# Side-chain replacements in a minibinder against a Clostridium ASCH domain protein

The target is an ASCH domain-containing protein from Clostridium. The site considered here consists mainly of a short loop and the helix that follows it, where nonpolar side chains lie among serines, lysines and acidic residues.

Target sequence: MNHNMNLTEKYFRLLESGIKDIEVRLLDKKRSILKEGDTITFTNQNKEIVTKIIKISTFNSVIDLVDSVPLSRIGLSNLKSIATKEILDIYPKEKLNDHKILAIEIKKIST

Starting sequence of the 64-residue minibinder: SEEEDEAVKNLLVRIGHILEQNPDEKLQARFRKIAQAIAAHPRFGKNKEIRDIANELLSYLDRQ

A model of the two together, with the target as the first chain:
Amino acid sequence: MNHNMNLTEKYFRLLESGIKDIEVRLLDKKRSILKEGDTITFTNQNKEIVTKIIKISTFNSVIDLVDSVPLSRIGLSNLKSIATKEILDIYPKEKLNDHKILAIEIKKIST
Amino acid sequence: SEEEDEAVKNLLVRIGHILEQNPDEKLQARFRKIAQAIAAHPRFGKNKEIRDIANELLSYLDRQ
Repeated sequence: MNHNMNLTEKYFRLLESGIKDIEVRLLDKKRSILKEGDTITFTNQNKEIVTKIIKISTFNSVIDLVDSVPLSRIGLSNLKSIATKEILDIYPKEKLNDHKILAIEIKKIST
Repeated sequence: SEEEDEAVKNLLVRIGHILEQNPDEKLQARFRKIAQAIAAHPRFGKNKEIRDIANELLSYLDRQ
């Protein structure tokens, strides 16, 4: 199954360069159908990158995520407090408290 | 205000990004002074999120 996700220019460029190969999303109904082997088409403006889901990991909190996942592969600072602030800028604390957090390891594919 | 607190957090985050990408000793010295001043600030230093970021930057700089 193919999934469509938007990335801001910063994270899209990091994905494009190969520095980023882990995507973070909240586990909600929309994301509950993600499974390994599916494809994700990431879009920024008129650009697309097609990827394959290699592994999905689930975390109960931002602290657990930041302690467990290589932060530069997400496109975050390796300094944990800064990475935490970067995540809080993306998702409000109440949503982070109400949802588990997905770390989706992906691999670019040729298309 | 909350706007000022958010601006200070964003400044510290930007400093962290610059330091991670550019290990210049002069920038490190300048940013250390800024992080120290913010961590010791009577208002901003009381904000846990600001203090945590500032102290982490100082710890990072101590390891360089």

On the target, the loop contributes Ser77, Asn78 and Leu79, and the helical part of the site runs from Lys80 to Asp89. The binder faces this surface with its first and third helices. All structures here are computed, and every statement about binding is inferred from them rather than measured. Each variant is made from the best design so far and ranked against it.

## 1. Ile53Thr

Ile53, in the binder's third helix, rests against target Ser81 and Ile82, and this variant replaces it with threonine. Predicted binding is much weaker, and no reliable arrangement of the complex emerges. Threonine keeps the branched shape of isoleucine but is shorter and carries a hydroxyl, so it probably covers the nonpolar side chain of Ile82 less well.

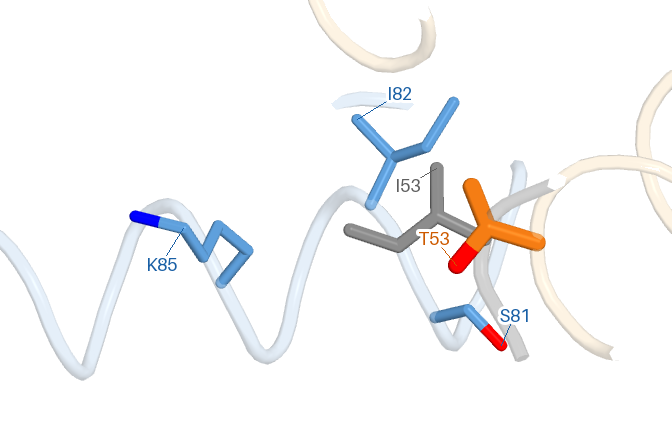
Ile53Thr beside target Ser81, Ile82 and Lys85, with the old side chain in gray, the new one in orange and the target's residues in blue. Throughout, dashed lines are the polar contacts of just the one model drawn; only those that persist from model to model count as bonds in the text.

## 2. Val13Arg

In the binder's first helix, arginine replaces Val13, which lies against target Ile82 and Lys85. The replacement is predicted to destabilize the complex severely, leaving the binder's position uncertain. A long, positively charged side chain is likely to crowd this space and to be repelled by the target lysine.

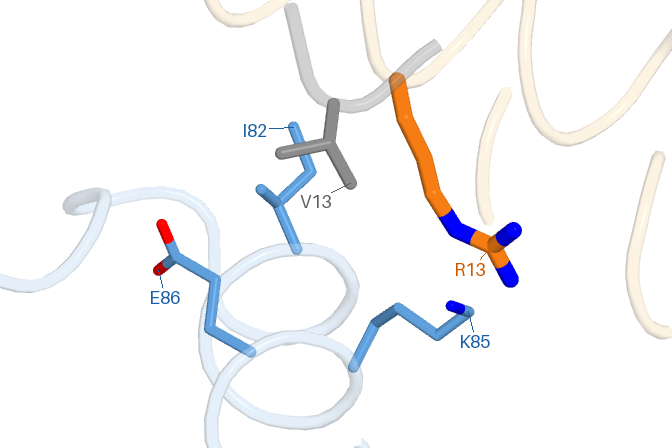
Val13Arg with target Ile82, Lys85 and Glu86.

## 3. Glu56Tyr

Glu56 of the third helix becomes tyrosine. The glutamate lies along target Leu79, Lys80 and Ser81, hydrogen bonding to the backbone of the latter two and to the serine side chain. The predicted loss is large, and the binder has no well-defined placement. A carboxylate suits the exposed backbone amides at the start of a helix, a role that a bulky, neutral ring probably cannot fill.

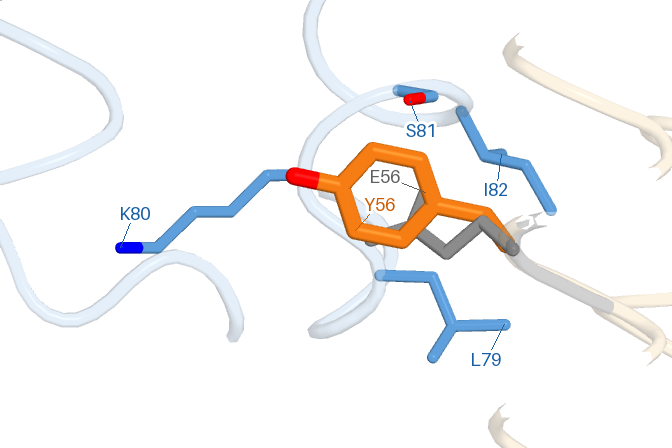
Glu56Tyr, laid onto the earlier design's pose, with target Leu79, Lys80, Ser81 and Ile82.

## 4. Glu20Met

Methionine takes the place of Glu20, a first-helix residue that leans on target Ser77 and hydrogen bonds to it and to the backbone of Asn78. Predicted binding is greatly reduced, with no dependable model of the interface. Methionine has similar reach but is a poor hydrogen-bond acceptor, which suggests that the target loop needs a polar partner.

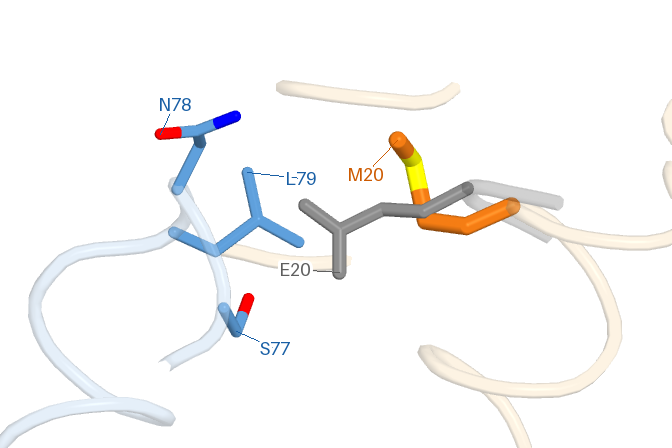
Glu20Met, superimposed on the earlier design's pose, with target Ser77, Asn78 and Leu79.

## 5. Leu57Ala

Leu57 in the third helix only grazes target Leu79 and Ile82, and here it is shortened to alanine. This is predicted to weaken binding sharply, and the bound arrangement becomes uncertain. Such light contacts do not explain so large an effect. The leucine may support neighbouring interface residues or help hold the binder's helices together.

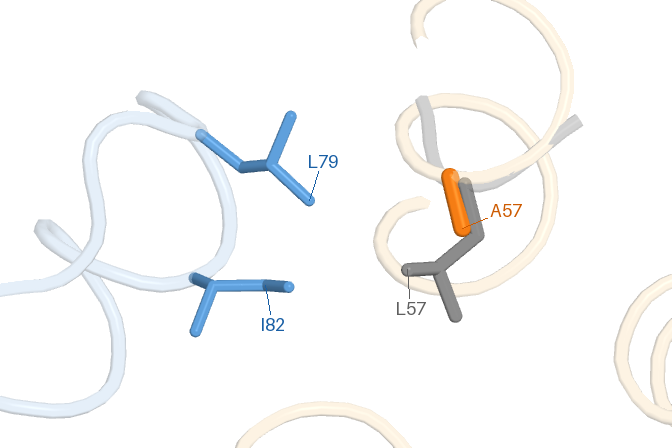
Leu57Ala near target Leu79 and Ile82.

## 6. Glu56Asp

Aspartate shortens binder Glu56, which contacts target Leu79 and hydrogen bonds with Lys80 and Ser81, by one methylene group. Predicted binding is improved, and this variant succeeds the starting sequence as the best design so far.

Asp56 keeps the hydrogen bonds to the backbone and side chain of Ser81 but gives up the packing and the bond to Lys80. Elsewhere, binder Glu49 loses its salt bridge with target Lys93. The contacts alone therefore do not account for the gain, although a shorter, less flexible side chain may hold its carboxylate against Ser81 at lower cost.

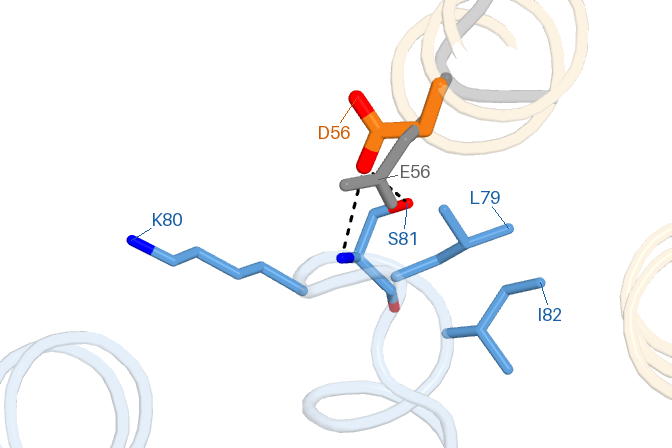
Glu56Asp with target Leu79, Lys80, Ser81 and Ile82.

## 7. Ile53Gln

With Asp56 carried forward, glutamine replaces binder Ile53 at its contact with target Ser81 and Ile82. The result is a large predicted loss, and the binder cannot be placed with confidence. Glutamine is longer than threonine and also fares badly, so the shared problem is probably a polar group where the target offers a nonpolar surface.

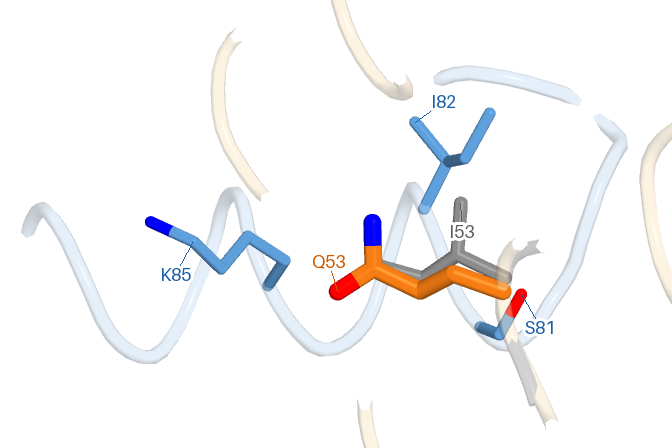
Ile53Gln, laid onto the earlier design's pose, with target Ser81, Ile82 and Lys85.

## 8. Leu57Ile

Binder Leu57, in marginal contact with target Leu79 and Ile82, is exchanged for its isomer isoleucine. The replacement is predicted to strengthen binding and joins Asp56 in the best design so far. Ile57 touches the same residues just as lightly, so the contacts offer no explanation. Taken with the alanine variant, the result suggests that nonpolar bulk matters here and that isoleucine's branching fits the surroundings better.

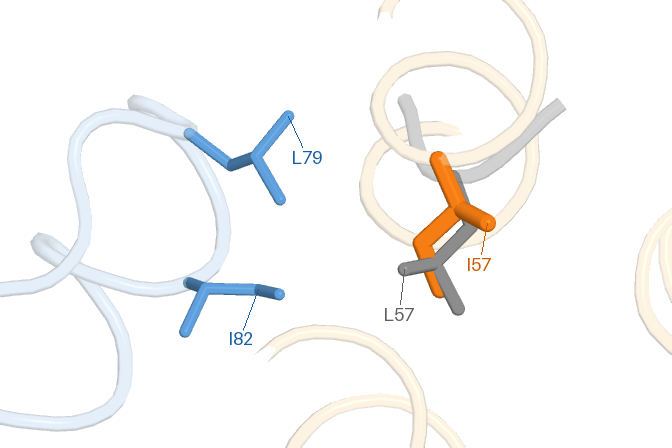
Leu57Ile beside target Leu79 and Ile82.

## 9. Glu49Pro

Glu49, in the third helix, now only brushes target Leu88, and this variant converts it to proline. Predicted binding is weaker. Pro49 makes no consistent contact with the target. Proline also restricts the backbone and lacks an amide hydrogen, so it may disturb the local helix while adding nothing to the interface.

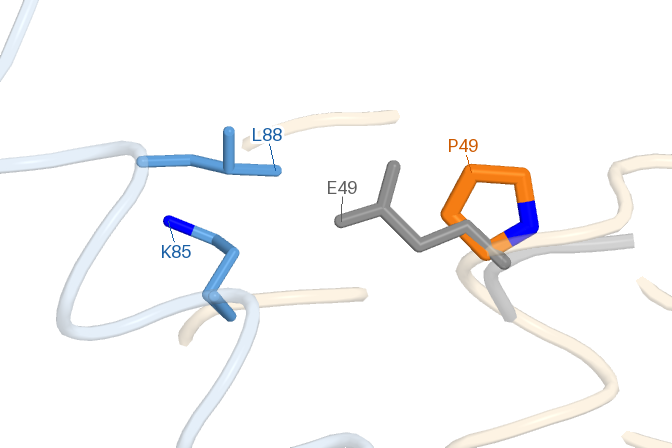
Glu49Pro with target Lys85 and Leu88.

## 10. His17Trp

His17 in the first helix, which hydrogen bonds to target Glu86, is replaced by tryptophan. Predicted binding is strongly reduced. The new ring settles against target Leu76 and Ser77, and the bond to Glu86 is gone. Packing against the loop apparently does not compensate for a well-placed polar contact with the target helix.

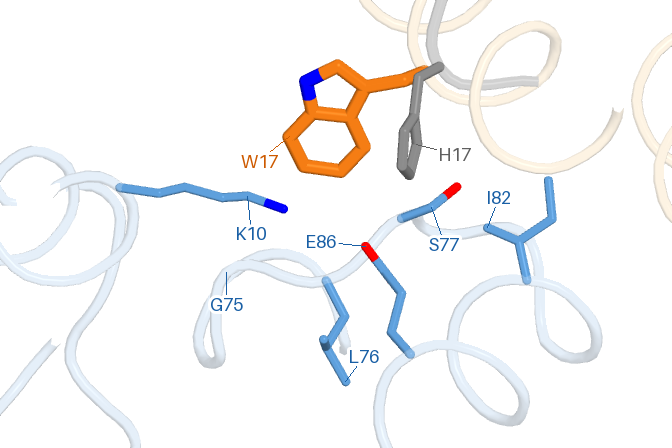
His17Trp among target Lys10, Gly75, Leu76, Ser77, Ile82 and Glu86.

## 11. Glu49Trp

Tryptophan is placed at binder position 49, where glutamate makes only glancing contact with target Leu88. The replacement is predicted to destabilize the complex. Trp49 does lie against target Thr84, Lys85 and Leu88, so the loss is not explained by a lack of contact. The large, rigid ring may be accommodated only at some expense to the fit elsewhere.

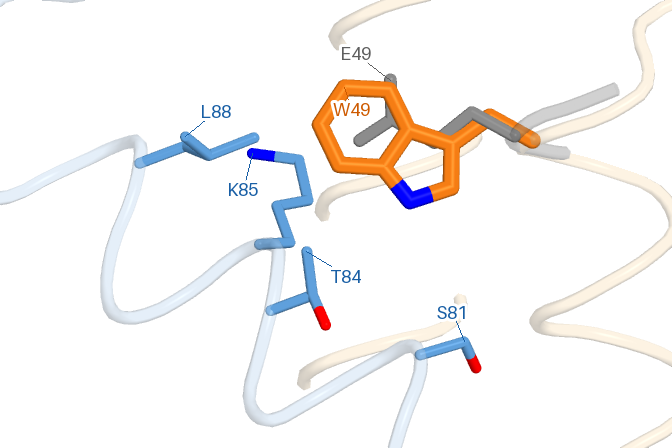
Glu49Trp with target Ser81, Thr84, Lys85 and Leu88.

## 12. Glu49Leu

The same binder glutamate, just within reach of target Leu88, becomes leucine. Predicted binding is stronger, and Leu49 is carried forward with Asp56 and Ile57. The leucine rests on target Lys85, whose side chain is hydrocarbon for most of its length. A medium-sized, helix-favoring residue plausibly covers this surface without the bulk of tryptophan or the backbone constraints of proline.

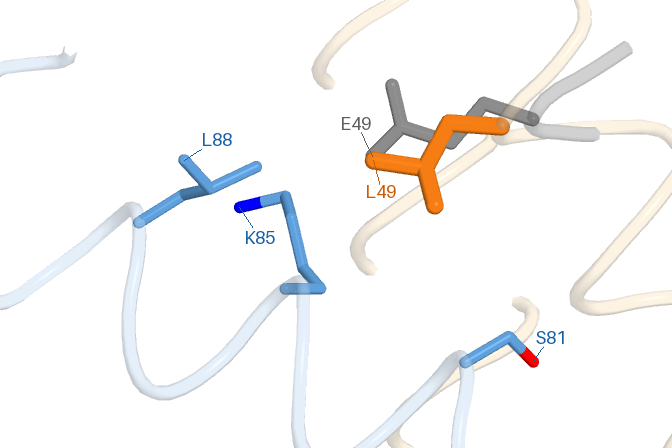
Glu49Leu beside target Ser81, Lys85 and Leu88.

## 13. Ile53Ala

Alanine replaces binder Ile53, which sits against target Ser81 and Ile82 and now also hydrogen bonds to Ser81 through its own backbone. Predicted binding is far weaker, with no trustworthy placement of the binder. Alanine has the same backbone and adds no polar group, so the loss points to a need for isoleucine's nonpolar volume, which threonine and glutamine also lack.

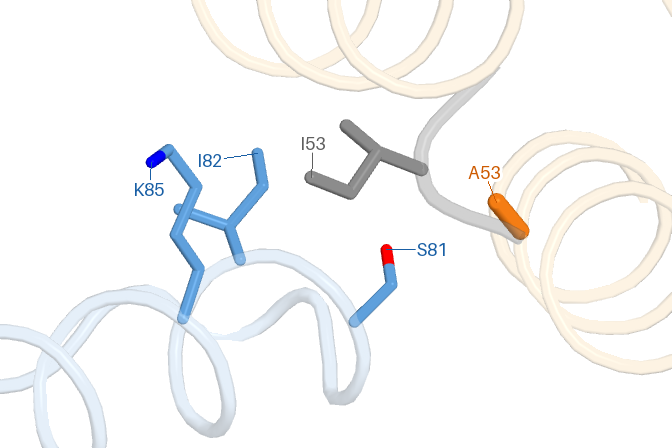
Ile53Ala with target Ser81, Ile82 and Lys85.

## 14. Val13Ser

Binder Val13, nestled against target Ile82 and Lys85, is changed to serine. This is predicted to weaken binding greatly. Ser13 scarcely reaches Ile82, and binder Glu6 loses its salt bridge with target Lys85. New packing appears between binder His17 and target Ser77 and between binder Ile53 and target Lys85, suggesting a shift of the interface. With both serine and arginine disfavored, the position seems to need a compact nonpolar side chain.

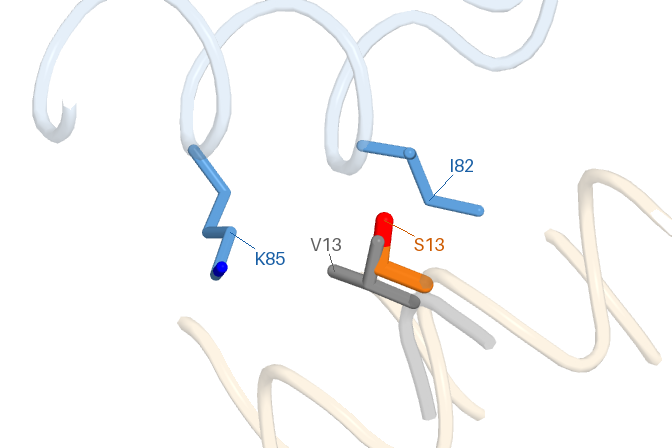
Val13Ser near target Ile82 and Lys85.

## 15. Asp56Asn

Asparagine replaces binder Asp56, which hydrogen bonds to the backbone and side chain of target Ser81. A large predicted loss follows, and the complex has no clearly defined geometry. Because the two residues are nearly the same size, the likely cause is the exchange of a charged carboxylate for a neutral amide, which accepts hydrogen bonds less strongly.

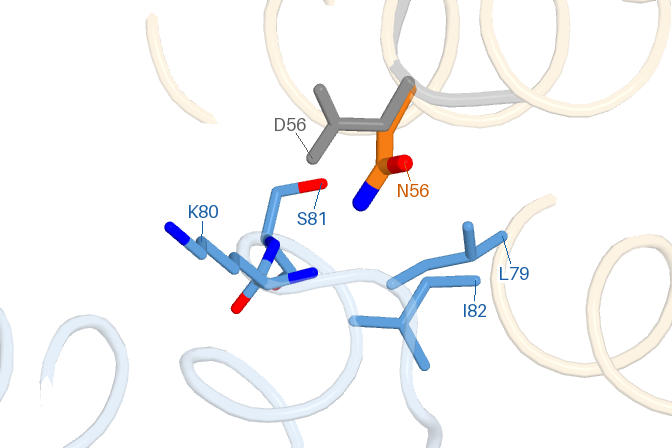
Asp56Asn, superimposed on the earlier design's pose, with target Leu79, Lys80, Ser81 and Ile82.

## 16. Tyr60Phe

Tyr60 in the third helix lies against target Leu79, and replacement with phenylalanine removes its hydroxyl. Predicted binding is essentially unchanged, so the best design so far keeps tyrosine. Phe60 makes the same contact, which suggests that the ring does the work and the hydroxyl adds little.

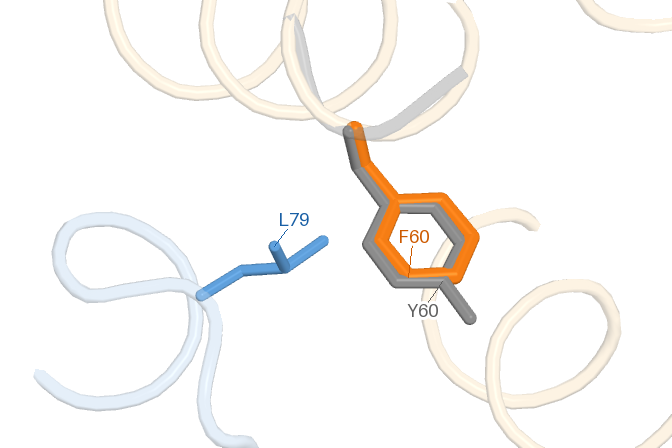
Tyr60Phe beside target Leu79.

## 17. Asp56His

Binder Asp56, the hydrogen-bond partner of target Ser81, is exchanged for histidine. The replacement is predicted to destabilize the complex markedly, and no reliable interface is obtained. Histidine can form hydrogen bonds, but like tyrosine and asparagine it lacks a negative charge. Together, these variants suggest that the start of the target helix calls for a carboxylate.

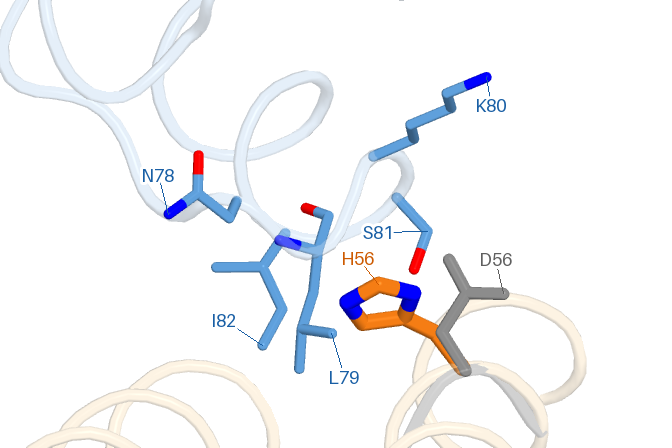
Asp56His, laid onto the earlier design's pose, with target Asn78, Leu79, Lys80, Ser81 and Ile82.

## 18. His17Asn

Asparagine takes the place of binder His17, which hydrogen bonds to target Glu86. Predicted binding is much reduced, and the binder's position is left in doubt. Asparagine can donate a hydrogen bond but may fall short of the glutamate. Since the larger tryptophan also fares poorly, histidine's particular reach and geometry probably matter.

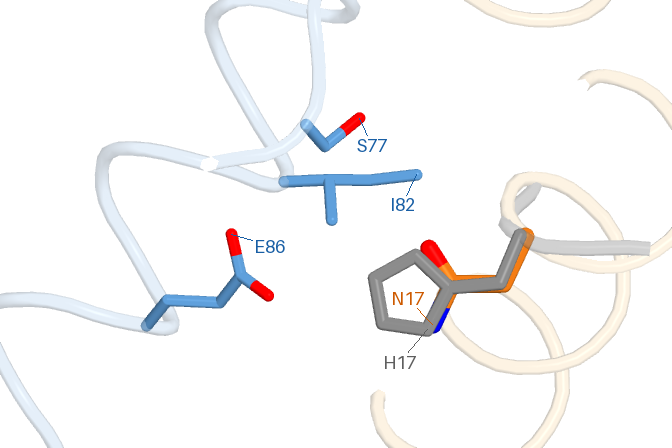
His17Asn with target Ser77, Ile82 and Glu86.

## The resulting design

The best design overall is Glu49Leu + Glu56Asp + Leu57Ile. Its predicted binding is much stronger than that of the starting design, and its interface is modelled with confidence. All three replacements lie in the third helix, while the first helix keeps its original contacts.

Final sequence: SEEEDEAVKNLLVRIGHILEQNPDEKLQARFRKIAQAIAAHPRFGKNKLIRDIANDILSYLDRQ

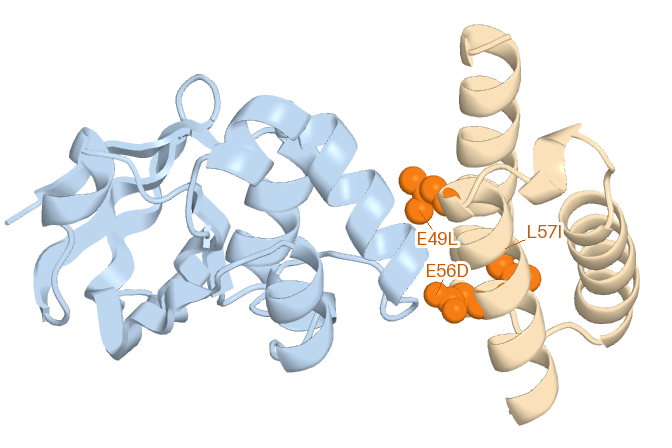
The whole final complex, with the target in pale blue, the binder in pale orange and the side chains that differ from the start as orange spheres.

## What the target asks of a binder

The predictions favor a nonpolar centre built around target Ile82, with a compact valine at binder position 13 and isoleucine at 53. Beside it, position 57 needs nonpolar bulk despite its light contact, and isoleucine is preferred to leucine. Leucine at 49 covers target Lys85, which binder Glu6, Lys9 and Asn10 also contact, although those three are not varied. Either tyrosine or phenylalanine at 60 serves against target Leu79.

Around this centre, the predictions favor specific polar partners: a carboxylate at binder position 56, preferably aspartate, for target Ser81; histidine at 17 for target Glu86; and glutamate at 20 for target Ser77 and the Asn78 backbone. They disfavor polar residues at 13 and 53, alanine at 53 or 57, neutral residues at 56, methionine at 20, tryptophan or asparagine at 17, and proline or tryptophan at 49. Added contact alone is a poor guide to predicted binding at this site, where the size and chemistry of each side chain appear to matter more.